How can a small protein hold a surface that is greasy in one place and charged in the next? This site offers leucines and a valine on its helices, arginines and a lysine close by, and loops carrying threonine, methionine and more arginine. A binder has to cover the greasy parts and also answer the positive charge.

The target is a pyridoxamine 5'-phosphate oxidase-like protein from Actinomycetes, and the binder is a nanobody. Structures and outcomes alike are computed, read from a model's own scoring of the interface; nothing here is measured.

Target sequence: MISLDTLALQRTVLLETRKRDGSWVATPVSIVADAGRAYFRSYDAAGKAKRLRNFPQVRVAPCTMRGRPTGPAVAGSARLLSDEEAAPVRRMLAAKHPVLHGRLVPALHRRKGWTTLHYELTLEPS
Starting binder sequence: QVQLVESGGGLVQAGGSLRLSCAASGSIFFALFAGWYRQAPGKQRELVAAIDYDGGIFYADSVKGRFTLSRDNAKNTVYLQMNSLKPEDTAVYYCNVEADSEYWGQGTQVTVSS

Residues are numbered sequentially along each chain. In the starting model, the binder's CDR1 lays F30, L32 and F33 over target residues that include L14, V29, L100 and L104. In CDR2, D52 hydrogen-bonds to target Y43, and D54 forms a salt bridge with target K48. In CDR3, E98 pairs with target R11. This design is the first current lead, and each mutant is compared with the current lead of its moment.

## G56S

Problem: Position 56 lies in the binder's CDR2. Could G56S cost the binder some of its predicted grip on the target?

Solution: Yes, the predicted grip loosens greatly, and the current lead stays. G56 only grazes target L108 and W114, and the model finds no dependable place for S56. A likely reason is that serine brings a polar group to a mostly greasy spot.

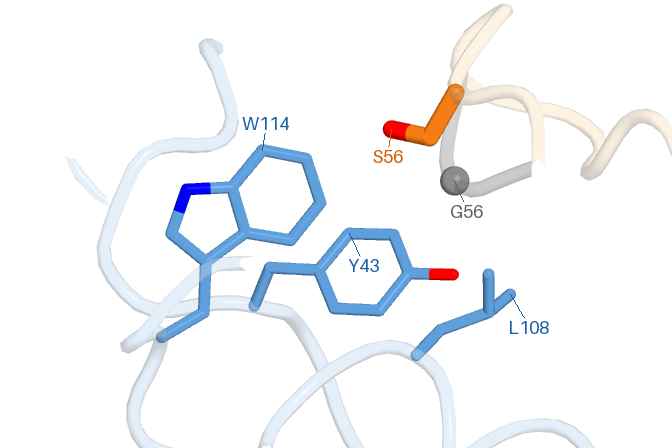
Close-up of G56S, with the old side chain gray, the new one orange and target residues Y43, L108 and W114 blue. The close-ups each come from a single predicted structure, whose polar contacts are dashed; some don't hold up in repeat predictions, and the text doesn't count them.

## D54N

Problem: D54 is also in CDR2. I would like to ask, if you don't mind, whether D54N is bad news for the predicted binding of the binder.

Solution: Yes, very bad news, and the lead is unchanged. D54 rests against target Y43 and A46 and forms a salt bridge with target K48. N54 is not placed with confidence. Asparagine is close in size but has no charge, so the loss of the salt bridge probably matters.

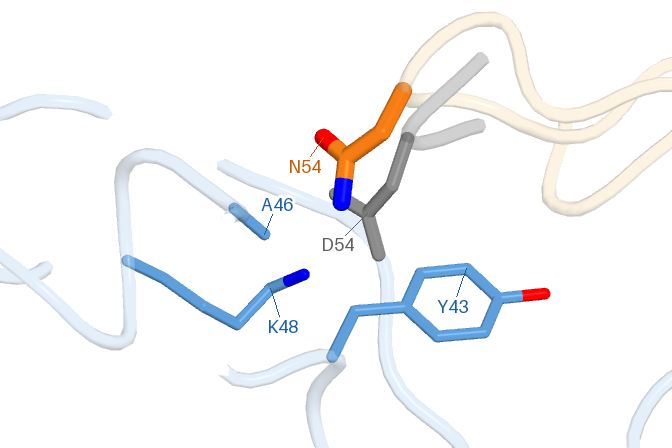
Close-up of D54N laid onto the earlier design's pose, with target residues Y43, A46 and K48.

## D52L

Problem: Two positions earlier in CDR2 sits D52. Classify the effect of D52L on predicted binding to the target as increased, decreased, or unchanged.

Solution: Decreased, by a large predicted margin; the lead stands. D52 hydrogen-bonds to target Y43 and also touches L100. The pose of L52 is uncertain. Leucine could suit L100, but its side chain cannot hydrogen-bond to Y43, which plausibly explains the drop.

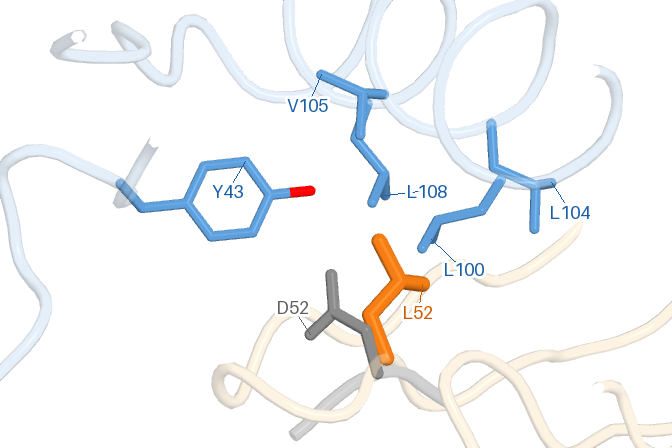
Close-up of D52L, with target residues Y43, L100, L104, V105 and L108.

## G56I with D100H

Problem: This mutant carries one mutation in CDR2 and one in CDR3. Explain whether the G56I, D100H variant gains or loses predicted affinity for the target compared with the current lead.

Solution: It loses a great deal of predicted affinity and is not carried forward. G56 makes only slight contact with L108 and W114. D100 does more: its side chain hydrogen-bonds to the backbone of target M65, and its own backbone bonds to T12. Neither new residue settles reliably. Histidine's different shape and charge may disturb the D100 contacts, but the two mutations are not separated.

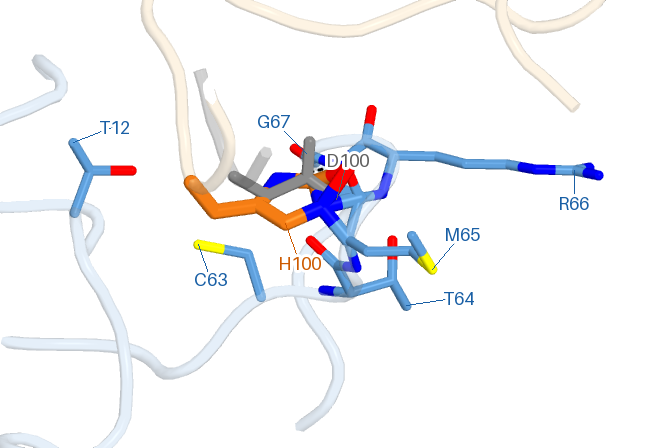
Close-up of D100H, with target residues T12, C63, T64, M65, R66 and G67.

## S27E with G56V

Problem: S27 is in CDR1 and G56 in CDR2. Determine whether the S27E, G56V variant retains, exceeds, or falls short of the predicted binding of the current lead.

Solution: It falls short by a plain predicted margin, so the lead holds. S27 lies against target R66, and G56 brushes L108 and W114. Neither E27 nor V56 has a trustworthy pose. Glutamate could in principle attract R66, yet no such pairing is established, and the contacts do not show which mutation does the harm.

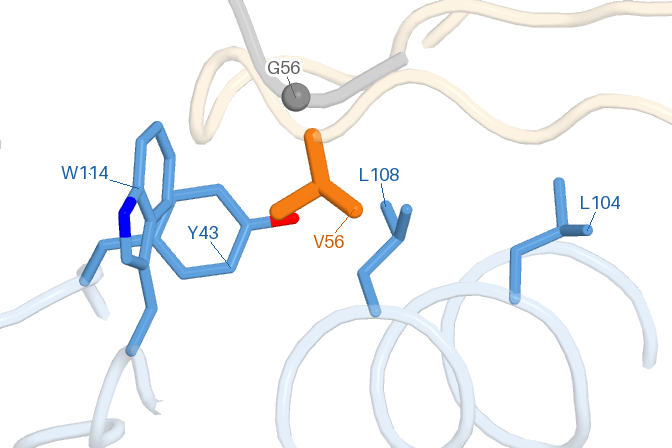
Close-up of G56V laid onto the earlier design's pose, with target residues Y43, L104, L108 and W114.

## S101G

Problem: S101 belongs to CDR3. What happens to predicted binding in the S101G variant?

Solution: It likely goes down, plainly, and the lead remains. S101 has only a slight contact with target R11, and G101 is not confidently placed. So small a contact hardly accounts for the drop; glycine's extra flexibility in the loop is one possible cause.

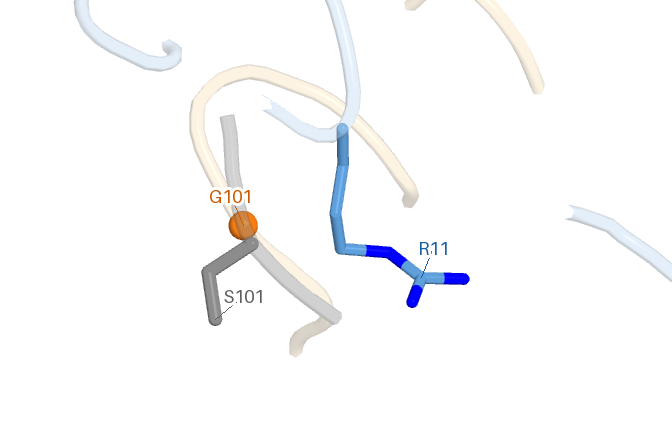
Close-up of S101G laid onto the earlier design's pose, with target residue R11.

## S27A

Problem: Here position 27 in CDR1 changes alone. Could S27A cost the binder some of its predicted grip on the target?

Solution: No, the predicted grip plainly tightens, and S27A becomes the current lead. A27 still lies against target R66, as S27 does. Elsewhere, binder F30 gains contact with T27 and L47 with R103, while F33 loses L104. The serine hydroxyl makes no hydrogen bond to the target in the earlier model, so removing it probably costs little. The contacts do not fully explain the gain.

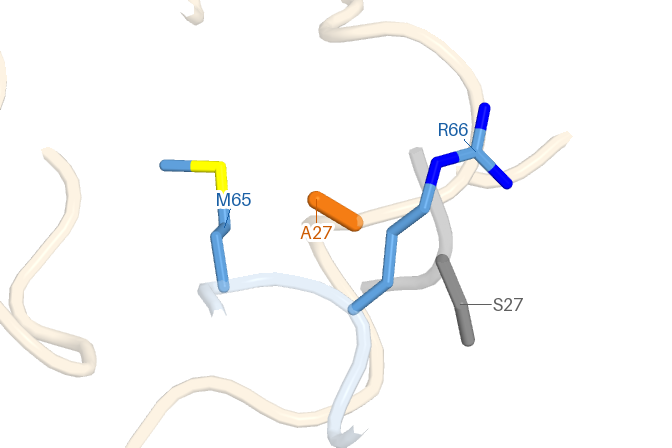
Close-up of S27A, with target residues M65 and R66.

## E98F with S101G

Problem: Both mutations fall in CDR3. I would like to ask, if you don't mind, whether E98F with S101G is bad news for the predicted binding of the binder.

Solution: Yes, it is seriously bad news, and S27A stays in the lead. E98 forms a salt bridge with target R11 and hydrogen-bonds to H97; S101 merely grazes R11. The model commits to no position for F98 or G101. Phenylalanine cannot replace the negative charge facing R11, a likely part of the loss, though the pair leaves each share unknown.

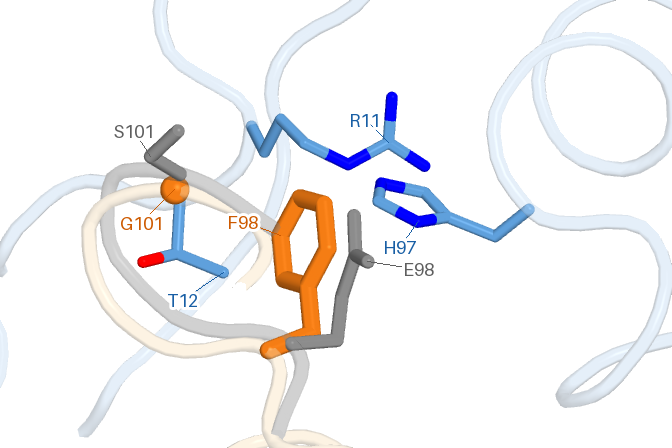
Close-up of E98F and S101G laid onto the earlier design's pose, with target residues R11, T12 and H97.

## F30S with E98Y

Problem: F30 sits in CDR1 and E98 in CDR3. Classify the effect of F30S with E98Y on predicted binding to the target as increased, decreased, or unchanged.

Solution: Decreased, again by a large predicted margin; the lead is kept. F30 covers target L14, A26, T27, P28, R66 and G67, while E98 holds R11 and H97. Both replacements have doubtful poses. Small, polar serine cannot cover what phenylalanine covers, and tyrosine lacks glutamate's charge, so either mutation could be responsible.

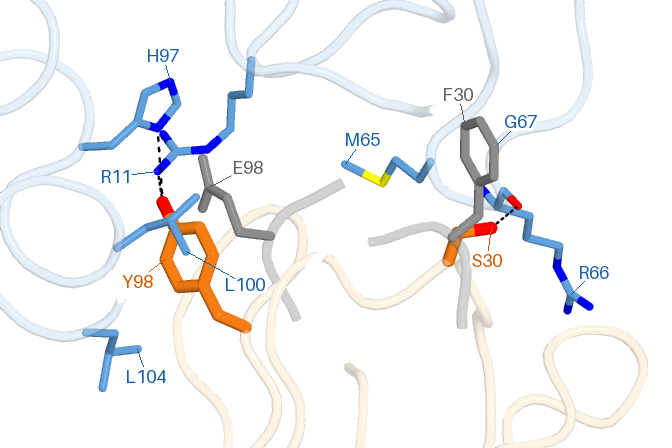
Close-up of F30S and E98Y, with target residues R11, M65, R66, G67, H97, L100 and L104.

## F58P

Problem: F58 is near the end of CDR2. Explain whether the F58P variant gains or loses predicted affinity for the target compared with the current lead.

Solution: It loses much of its predicted affinity, and the lead does not change. F58 lies over target R103 and L104. P58 has no reliable placement. Proline is smaller and not aromatic, so it probably covers this patch poorly.

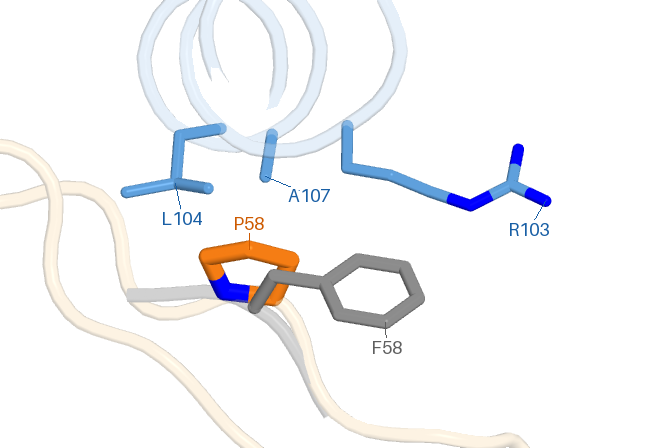
Close-up of F58P laid onto the earlier design's pose, with target residues R103, L104 and A107.

## G56A

Problem: Position 56 in CDR2 now changes alone to alanine. Determine whether the G56A variant retains, exceeds, or falls short of the predicted binding of the current lead.

Solution: It exceeds it plainly in the prediction and becomes the new current lead, on top of S27A. G56 only skims target L104, L108 and R111, whereas A56 packs against both leucines. F29 also gains M65 and F33 gains L104, while D52 loses L104. A small greasy methyl group likely suits the two leucines.

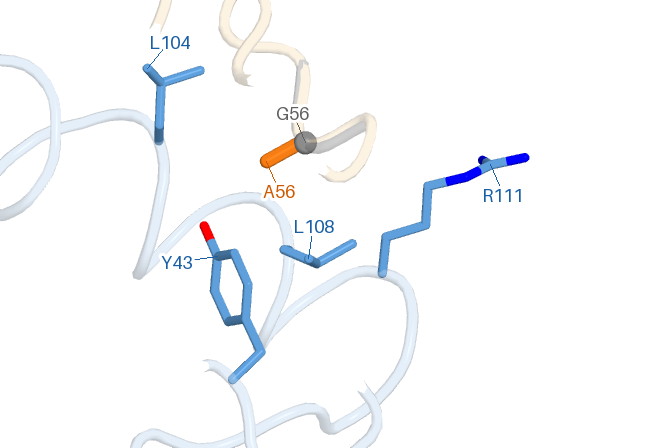
Close-up of G56A, with target residues Y43, L104, L108 and R111.

## L32S

Problem: L32 is in CDR1. What happens to predicted binding in the L32S variant?

Solution: It likely goes down, and far down; the lead survives. L32 packs against target T12, H97 and L100, but S32 has no pose to rely on. Serine is smaller and polar, so it probably gives up greasy contact with L100.

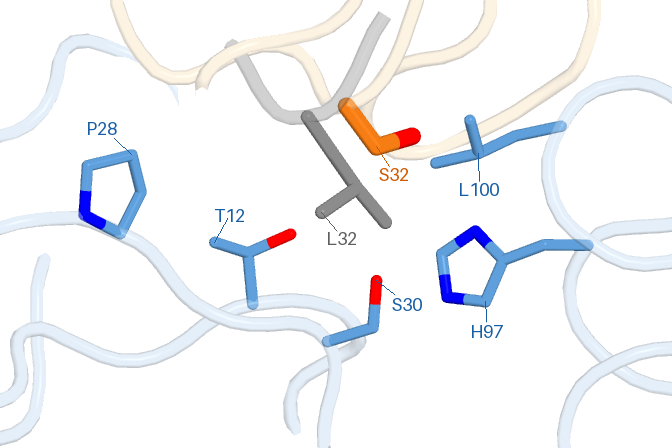
Close-up of L32S, with target residues T12, P28, S30, H97 and L100.

## F29M with F30Y

Problem: Two neighbors in CDR1 change together. Could F29M with F30Y cost the binder some of its predicted grip on the target?

Solution: No, the predicted grip plainly tightens, and both mutations join the current lead. F29 touches M65, while M29 only skims P28. F30 covers a wide patch and bonds backbone to backbone with M65; Y30 keeps to L14 and G67. That backbone bond to M65 now comes from A27, which no longer packs on R66, and D100 loses its backbone bond with R11. Tyrosine remains aromatic, which may help it hold the site. The contact changes do not explain the gain, and neither mutation can claim it alone.

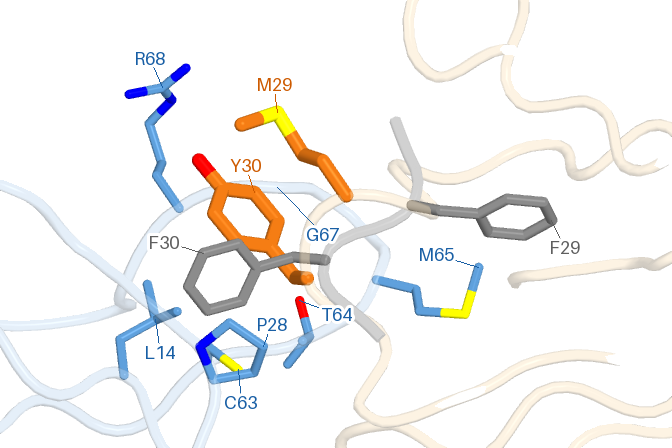
Close-up of F30Y and F29M, with target residues L14, P28, C63, T64, M65, G67 and R68.

## M29S

Problem: Position 29 in CDR1 changes again, this time alone. I would like to ask, if you don't mind, whether M29S is bad news for the predicted binding of the binder.

Solution: Yes, very bad news, and the lead keeps M29. Both M29 and S29 merely skim target P28, so the direct contact explains nothing. Elsewhere, L47 loses R103, A56 trades L104 for Y43, A99 loses its backbone bond with T12, and D54 gains A46. Swapping a greasy side chain for a small polar one may unsettle CDR1.

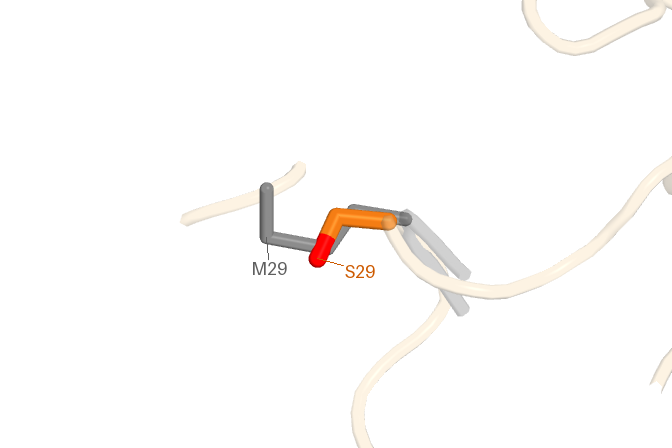
Close-up of M29S, with no target residue close enough to be drawn.

## I28A with M29F

Problem: Both mutations are in CDR1, and the second restores the starting residue at position 29. Classify the effect of I28A with M29F on predicted binding to the target as increased, decreased, or unchanged.

Solution: Decreased, by a wide predicted margin; the lead stays. I28 slightly touches M65, while A28 packs on R66. M29 grazes P28, and F29 has no steady contact with the target. D100 gains contact with M65, but A27 loses its backbone bond there. Losing that bond may contribute, though the two mutations cannot be told apart.

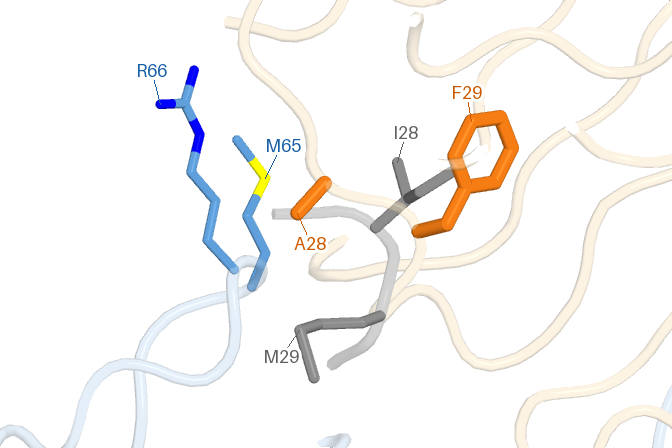
Close-up of I28A and M29F, with target residues M65 and R66.

## L32D

Problem: L32 in CDR1 is replaced once more. Explain whether the L32D variant gains or loses predicted affinity for the target compared with the current lead.

Solution: It loses predicted affinity heavily, and the lead is not replaced. L32 packs on target H97 and L100, and D32 is left without a confident pose. A charged side chain is probably a poor partner for L100.

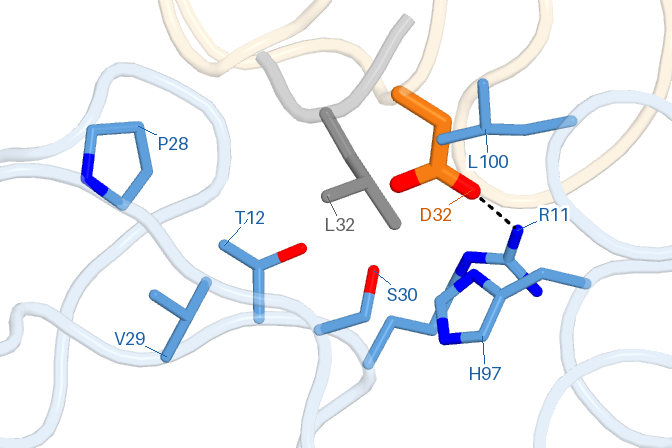
Close-up of L32D, with target residues R11, T12, P28, V29, S30, H97 and L100.

## The best design

The overall best carries S27A, G56A, F29M and F30Y. It is predicted to bind far better than the starting design, and its modelled interface is moderately confident.

Best design sequence: QVQLVESGGGLVQAGGSLRLSCAASGAIMYALFAGWYRQAPGKQRELVAAIDYDGAIFYADSVKGRFTLSRDNAKNTVYLQMNSLKPEDTAVYYCNVEADSEYWGQGTQVTVSS

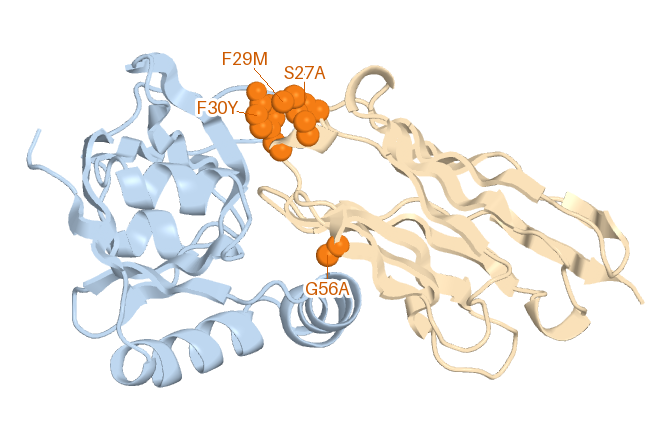
The whole final complex, with the target pale blue, the binder pale orange and the side chains that differ from the start shown as orange spheres.

## What this target wants from a binder

The predictions favor greasy side chains over the target's helix: L32 against L100, and F58 near R103 and L104. Serine or aspartate at 32, and proline at 58, are best avoided. Position 56 favors a small nonpolar side chain. Alanine does better than glycine there, and serine does much worse; valine and isoleucine fail only alongside other mutations, so their own effect is open.

The predictions also favor keeping the acids. D52 hydrogen-bonds to Y43, and E98 pairs with R11. D54 is worth keeping too, although the final model shows it against Y43 without the salt bridge to K48. The evidence for E98 and D100 is weaker, because their replacements are tried only in pairs.

In CDR1, alanine suits position 27, and an aromatic residue at 30 appears in every lead. Methionine at 29 works beside Y30, while serine there is costly. In CDR3, S101 is better kept than turned into glycine, though its slight contact does not say why.